# Nanobody design against a Rhizobiaceae AsnC family regulator

The target is an AsnC family transcriptional regulator from Rhizobiaceae, possibly a single domain of it.

Target sequence: MKNIEFTISVKRPFDGARPDIVSLISDVPDVVVLGGESDYAVDVLVPIEREAQVRSLVEATCDIEESQEFSFLGGIPGR

Starting nanobody (VHH): QVQLVESGGGLVQPGRSLRLSCAASGYRLSLYAIAWYRQAPGKQRELVASIVNPDRIEYADSVKGRFTISRDNGKNTVYLQMNSLKPEDTAVYYCNVVARNYWGQGTQVTVSS

Co-folded model of the target and the binder:
Amino acid sequence: MKNIEFTISVKRPFDGARPDIVSLISDVPDVVVLGGESDYAVDVLVPIEREAQVRSLVEATCDIEESQEFSFLGGIPGR
Amino acid sequence: QVQLVESGGGLVQPGRSLRLSCAASGYRLSLYAIAWYRQAPGKQRELVASIVNPDRIEYADSVKGRFTISRDNGKNTVYLQMNSLKPEDTAVYYCNVVARNYWGQGTQVTVSS
């Protein structure tokens, strides 16, 4: 399965209730959240066949940009 | 509120196998990368294995070929199959939701004659 990493960020300036990014995309099959804060910015792994669906779901409230792949073996998460 | 519960640890002889489970309630594990860590007495916690999806799995060099991480999204559970256990595998094993830095309480694995 071919995947693309994206950073999805809540648009600024923001007035009103902040969107929950993970909630916007949680029903898209095979999308995986890699890190970040759901009311600010998240990094996600998206199957290439789901890219258009993800972009459509977030575009009203968020910016979406392709990002760099990362590895979990690079260290222990922060404490 | 997320709860992660590790289970499946125990005392076993070298060369035996154990299967650890990490089950979540109130949280969909399928949305997140999941990692197993371990911490032996007097040592730093270390990454053992991680899974993003079936095509993106990583292992520490010390466990490659012996341990297998897997996920069952229908049961909202991640597993660590540990084969050919050695005394140096003795540790508390923790499940971690990487994106949220959520940790379970840990399950003790002791490999001893």
């Amino acid at each position: 399965m071919k995947n693309i990493e994206f950073t999805i960020s809540v648009k600024r300036p923001f007035d009103g209730a902040r969107p929950d990014i993970v909630s916007l995309i949680s029903d898209v099959p095979d999308v995986v959240v890699l890190g970040g804060e759901s009311d600010y910015a998240v990094d996600v792994l998206v199957p290439i066949e789901r890219e258009a669906q993800v972009r459509s779901l977030v575009e009203a409230t968020c910016d979406i940009e392709e990002s760099q792949e990362f590895s979990f073996l690079g260290g222990i998460p922060g404490r | 509120q997320v709860q992660l519960v590790e289970s499946g640890g125990g005392l076993v002889q070298p060369g035996r196998s154990l299967r650890l489970s990490c089950a979540a309630s109130g949280y969909r594990l399928s949305l997140y990368a999941i990692a197993w860590y371990r911490q032996a007495p007097g040592k730093q916690r270390e990454l053992v294995a991680s899974i993003v999806n079936p095509d993106r799995i990583e292992y520490a060099d010390s466990v490659k070929g012996r341990f297998t991480i897997s996920r069952d999204n229908g049961k909202n559970t991640v597993y660590l199959q540990m084969n050919s256990l050695k005394p140096e595998d003795t540790a508390v094993y923790y499940c971690n939701v990487v994106a949220r830095n959520y940790w379970g309480q840990g399950t003790q694995v002791t490999v001893s004659s």

The target's site includes a strand running from Val32 to Gly35, loop residues Ser26 and Asp27, and helical Phe72 and Leu73. Numbering is sequential along each chain, not an antibody scheme.

All structures and changes in binding are computed, and none has been checked by experiment. Each variant mutates the baseline, the best nanobody so far, and is compared with it.

## 1. V52D

Val52 in CDR2 packs against target Val32. The mutation is predicted to be damaging. No reliable pose emerges, probably because a carboxylate is costly to bury against hydrophobic surface.

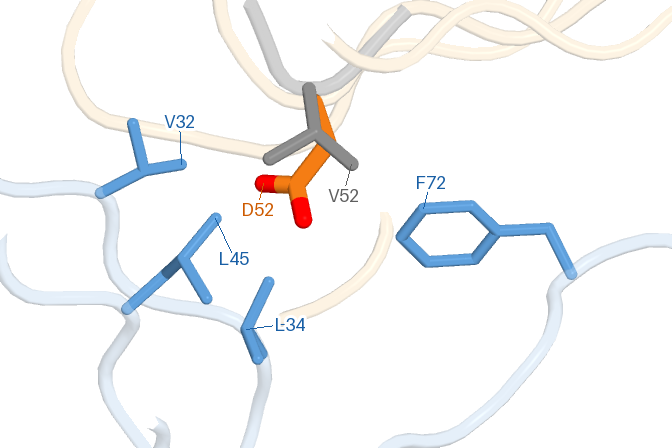
V52D laid onto the baseline pose near target Val32, Leu34 and Phe72, with the old side chain gray, the new one orange and target residues blue. Only one of the repeated predictions is pictured each time, with dashes for its possible hydrogen bonds; the text counts only contacts that most of the models share.

## 2. V52K/E58K/A99V

Val52, Glu58 and Ala99 (CDR3) rest on target Val32, Leu73 and Val33, respectively. This variant comes out behind in the prediction, with no dependable pose. Lysine may suit position 52 as poorly as aspartate, though the three effects cannot be separated.

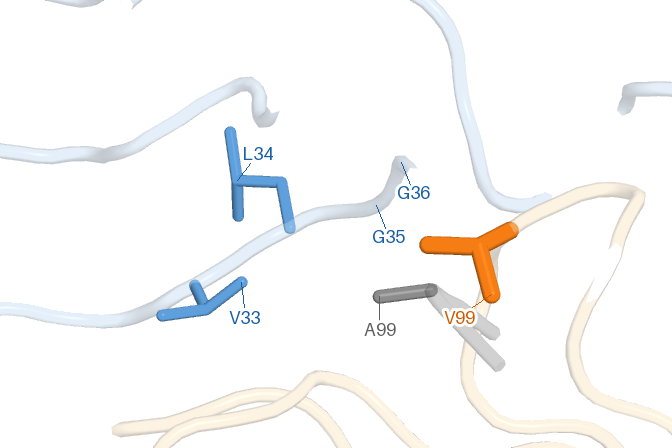
A99V beside target Val33, Leu34, Gly35 and Gly36.

## 3. Y32L/N96M/R100S

Tyr32 in CDR1 lies against target Val33. In CDR3, Asn96 has no stable contact and Arg100 hydrogen-bonds to the backbone of target Gly36. The combination is computed to be unfavorable. Its placement is uncertain, and losing the aromatic ring is one possible cause.

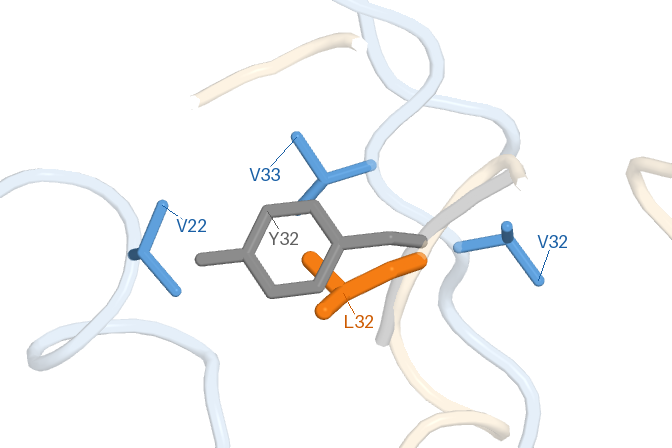
Y32L near target Val22, Val32 and Val33.

## 4. Y32S/Y59L/N101D

Of these residues, only Tyr32 steadily touches the target, at Val33. The mutations are predicted to impair binding severely. No convincing pose remains. Serine would cover little of the valine, but the other mutations could also disturb their loops.

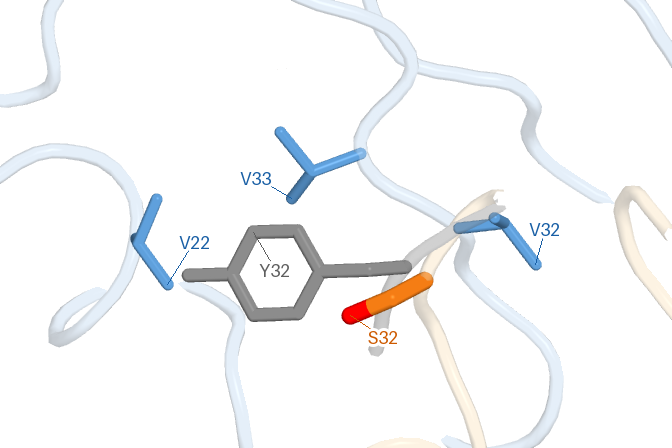
Y32S laid onto the baseline pose near target Val22, Val32 and Val33.

## 5. S30G/P54A/R56H

Ser30 grazes target Val31 and Val32, Pro54 has no lasting contact, and Arg56 forms a salt bridge with target Glu5. The set is predicted to be advantageous and becomes the baseline.

His56 packs on target Asn3 and Leu45, and the binder's Val52 also reaches Leu45. Gly30 and Ala54 add no contacts. Extra packing may outweigh the lost salt bridge, although no mutation is isolated.

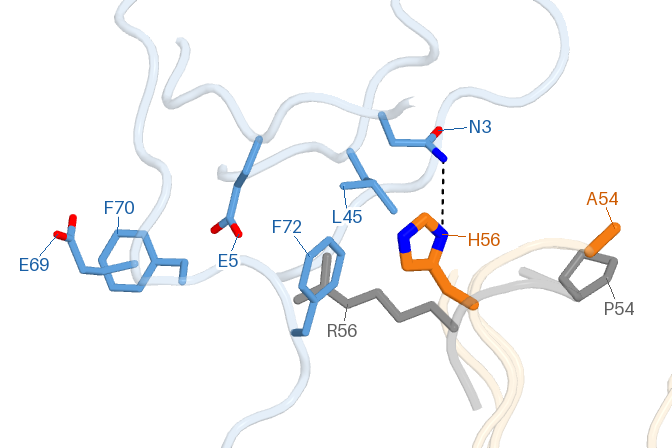
R56H and P54A with target Asn3, Glu5, Leu45 and Phe70.

## 6. L31N/S50Q/N53G

Leu31 packs on target Ser26 and shares a backbone hydrogen bond with target Val33. Ser50 brushes target Ile76, and Asn53 hydrogen-bonds to target Asn3. The variant falls far behind in the prediction and cannot be placed reliably. Losing both leucine packing and the asparagine's bond may loosen two loops at once.

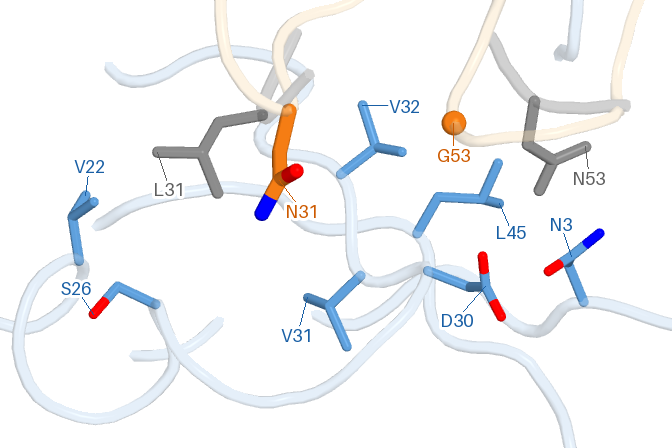
L31N and N53G near target Asn3, Val22, Ser26 and Val32.

## 7. R28D/D55N/R100N

Arg28 in CDR1 bonds to the backbone of target Ser26 and pairs with target Asp27. Asp55 packs on target Met1 and bonds to its backbone, while Arg100 bonds to target Gly36. Together the mutations are computed to be unfavorable.

Only the packing on Met1 survives. The lost polar bonds may explain the result, and Asp28 could also repel the target's Asp27.

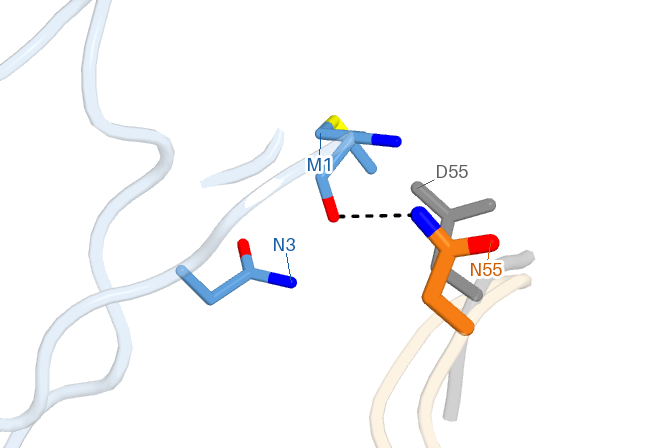
D55N beside target Met1 and Asn3.

## 8. D55N

Here Asp55, with its packing and hydrogen bond to target Met1, changes alone. The mutation is predicted to impair binding. Asn55 only skims Met1, and the binder's Val52 loses target Leu45. A negative charge may be useful near the target's amino terminus.

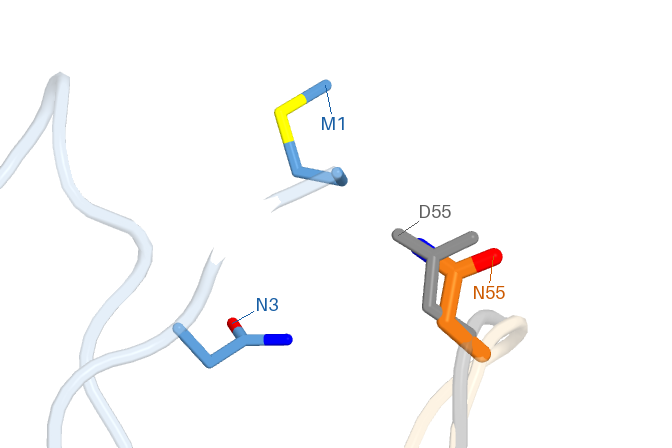
D55N with target Met1 and Asn3.

## 9. N53W/E58M/R100E

Asn53 bonds to target Asn3, Glu58 lightly touches target Ile76, and Arg100 bonds to target Gly36. The variant is predicted to be highly damaging, and its pose is unresolved. Tryptophan may crowd position 53, but any of the three could contribute.

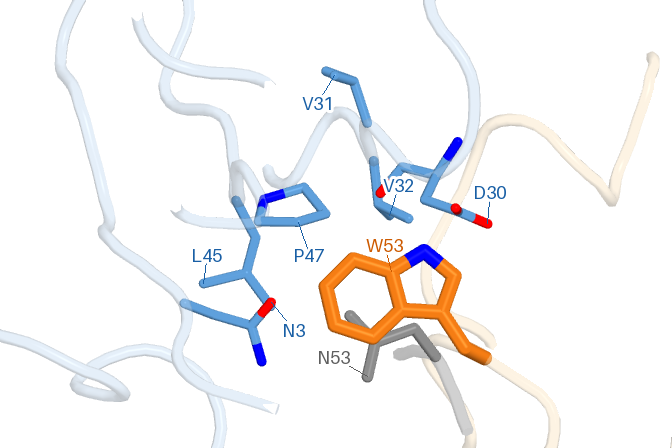
N53W near target Asn3, Val32, Leu45 and Pro47.

## 10. D55L

Asp55 in CDR2 again gives up its bond and packing with target Met1. Leucine comes out behind in the prediction, without a trustworthy pose. Like asparagine, it lacks the charge, which again suggests a preference for an acid.

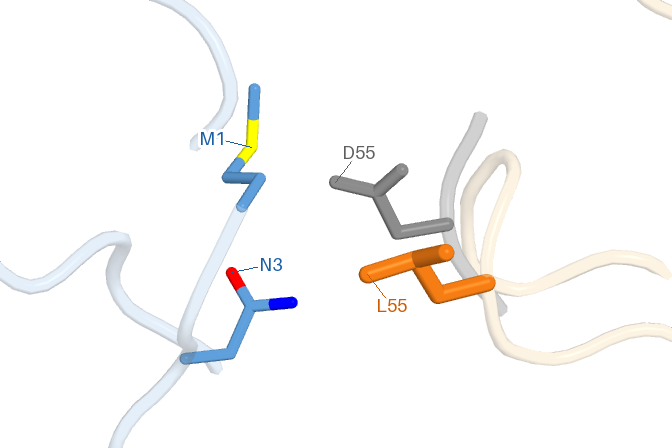
D55L beside target Met1 and Asn3.

## 11. R28Q/Y32N/S50K

Arg28 engages target Ser26 and Asp27, Tyr32 covers target Val33, and Ser50 just reaches target Ile76. This set is computed to be strongly unfavorable. No clear pose forms, plausibly because CDR1 loses both a salt bridge and aromatic packing. Lysine may also be too large at position 50.

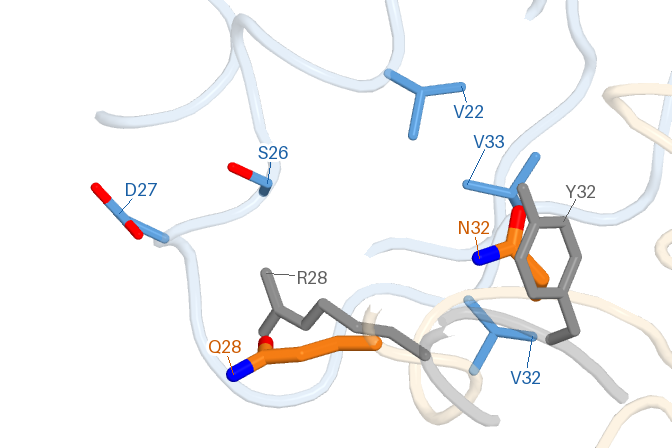
Y32N and R28Q near target Ser26, Asp27 and Val33.

## 12. S50G/D55E/V98I

Ser50 grazes target Ile76, Val98 packs on it, and Asp55 bonds to target Met1. The mutations are predicted to improve binding and are carried forward.

Target Phe72 now packs against the binder's Ile98, Ala35 and Leu47, with Gly50 lightly touching. Leu31 gains target Val33. Glu55 stays acidic but only brushes target Met1 and Asn3, and His56 leaves target Asn3 and Leu45. Glycine may make room for the phenyl ring while isoleucine encloses it, though neither is tested alone.

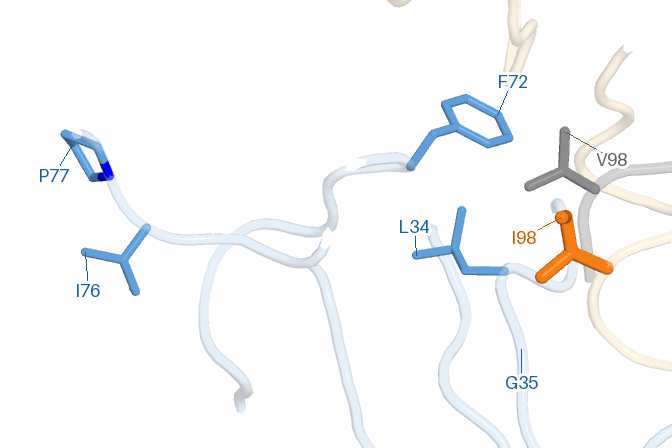
V98I with target Leu34, Phe72 and Ile76.

## 13. E58H

Glu58 now packs on target Ser71 and Phe72, hydrogen-bonding to the serine and to the Phe72 backbone. Histidine is predicted to be damaging.

It makes only glancing contact with target Phe72 and Leu73. The binder's Ala33 and Ala35 lose Phe72 and Leu31 loses target Val33, although His56 regains target Leu45. The carboxylate probably anchors the start of the target's helix.

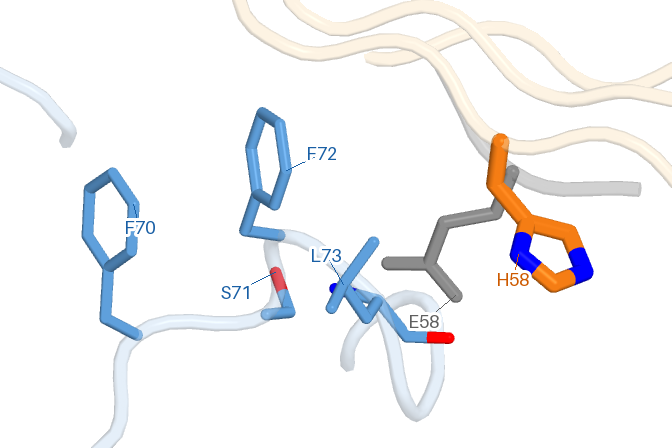
E58H beside target Ser71, Phe72 and Leu73.

## 14. A33M

Ala33 in CDR1 shares a backbone hydrogen bond with target Val33 and packs on target Leu34 and Phe72. Methionine comes out far behind in the prediction.

Met33 touches target Leu34 and Phe70 but loses Phe72 and the backbone bond. The binder's Leu47 also loses Phe72 and, with Ile98, meets target Ile76. The longer side chain seems to displace the phenyl ring from its pocket.

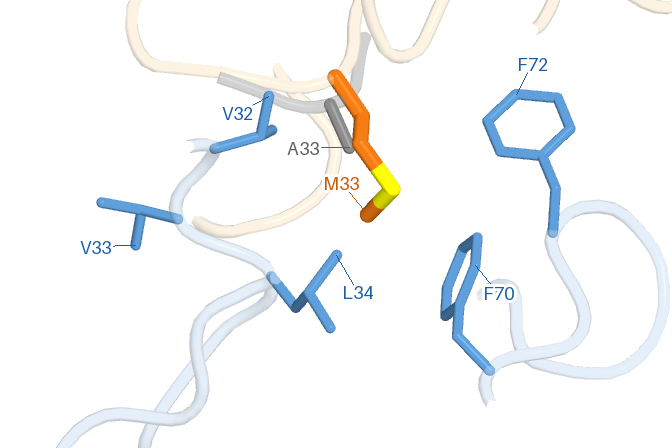
A33M among target Val33, Leu34, Phe70 and Phe72.

## 15. R28N/A33F/E55I

Arg28 bonds to target Ser26, Ala33 contacts target Val33, Leu34 and Phe72, and Glu55 skims target Met1 and Asn3. A large loss of binding is predicted, with no credible pose. Crowding at position 33 would fit the methionine result, but the other mutations may add to it.

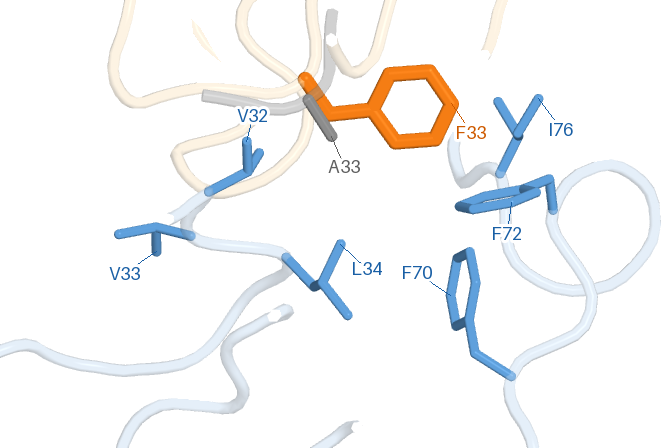
A33F near target Val33, Leu34, Phe70 and Phe72.

## 16. R28P/L31I/V52Y

Arg28 bonds to target Ser26, Leu31 holds target Ser26 and Val33, and Val52 packs on target Val32, Leu34, Phe70 and Phe72. The variant is computed to be very unfavorable.

The pose shifts and Pro28 loses contact. Ile31 adds target Val22 and Ile25, while Tyr52 reaches target Leu45 and Leu73. However, the binder's Ala33 loses its backbone bond and, along with Ala35, its packing on target Phe72. Tyrosine's bulk may pry this core apart, with the new contacts failing to compensate.

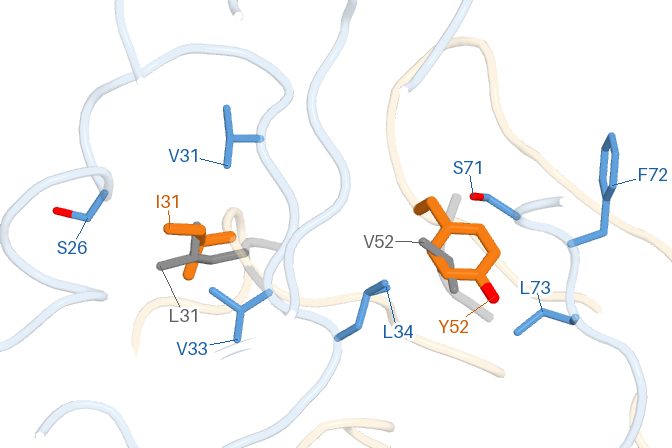
V52Y and L31I with target Ser26, Val33, Leu34 and Phe72.

## 17. R100D

In this baseline, Arg100 has no persistent target contact. Aspartate comes out ahead in the prediction and is kept. It makes no steady contact either, and the binder's Ala99 loses target Val33, so the contacts do not explain the gain.

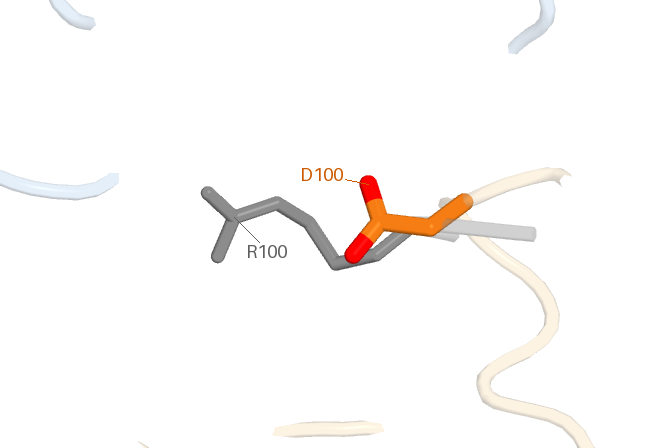
R100D, with no target residue close enough to draw.

## The resulting design

The best design carries S30G/S50G/P54A/D55E/R56H/V98I/R100D. It is predicted to bind far better than the starting nanobody, with a confidently modelled interface.

Final sequence: QVQLVESGGGLVQPGRSLRLSCAASGYRLGLYAIAWYRQAPGKQRELVAGIVNAEHIEYADSVKGRFTISRDNGKNTVYLQMNSLKPEDTAVYYCNVIADNYWGQGTQVTVSS

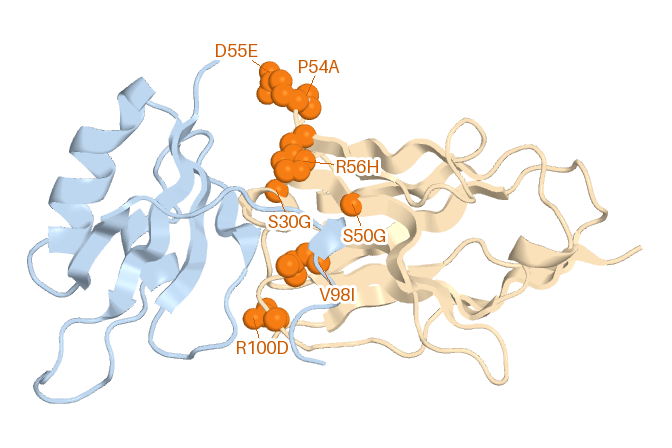
The final complex, with the target pale blue, the binder pale orange and the mutated side chains as orange spheres.

## What the target wants

The predictions favor a hydrophobic pocket around target Phe72, lined by the binder's Ala33, Ala35, framework Leu47, Val52 and Ile98. Position 33 appears to need a small side chain, and position 52 a compact nonpolar one. Glycine at 50 may leave useful room. Glu58 secures the pocket's edge by bonding to target Ser71 and the backbone of Phe72 and Leu73.

In CDR1, they favor keeping the backbone bonds from Leu31 and Ala33 to target Val33, with Tyr32 packed against it. Arg28 supplies a positive charge for target Asp27. The evidence for positions 28, 31 and 32 comes only from combined mutations. Acids are favored at 55 and, in the final setting, at 100.

The computed results argue against bulk at 33, charge or a large ring at 52, histidine at 58, and neutral residues at 55. Added contacts appear to be a poor trade when they unseat target Phe72 or break the backbone pairing.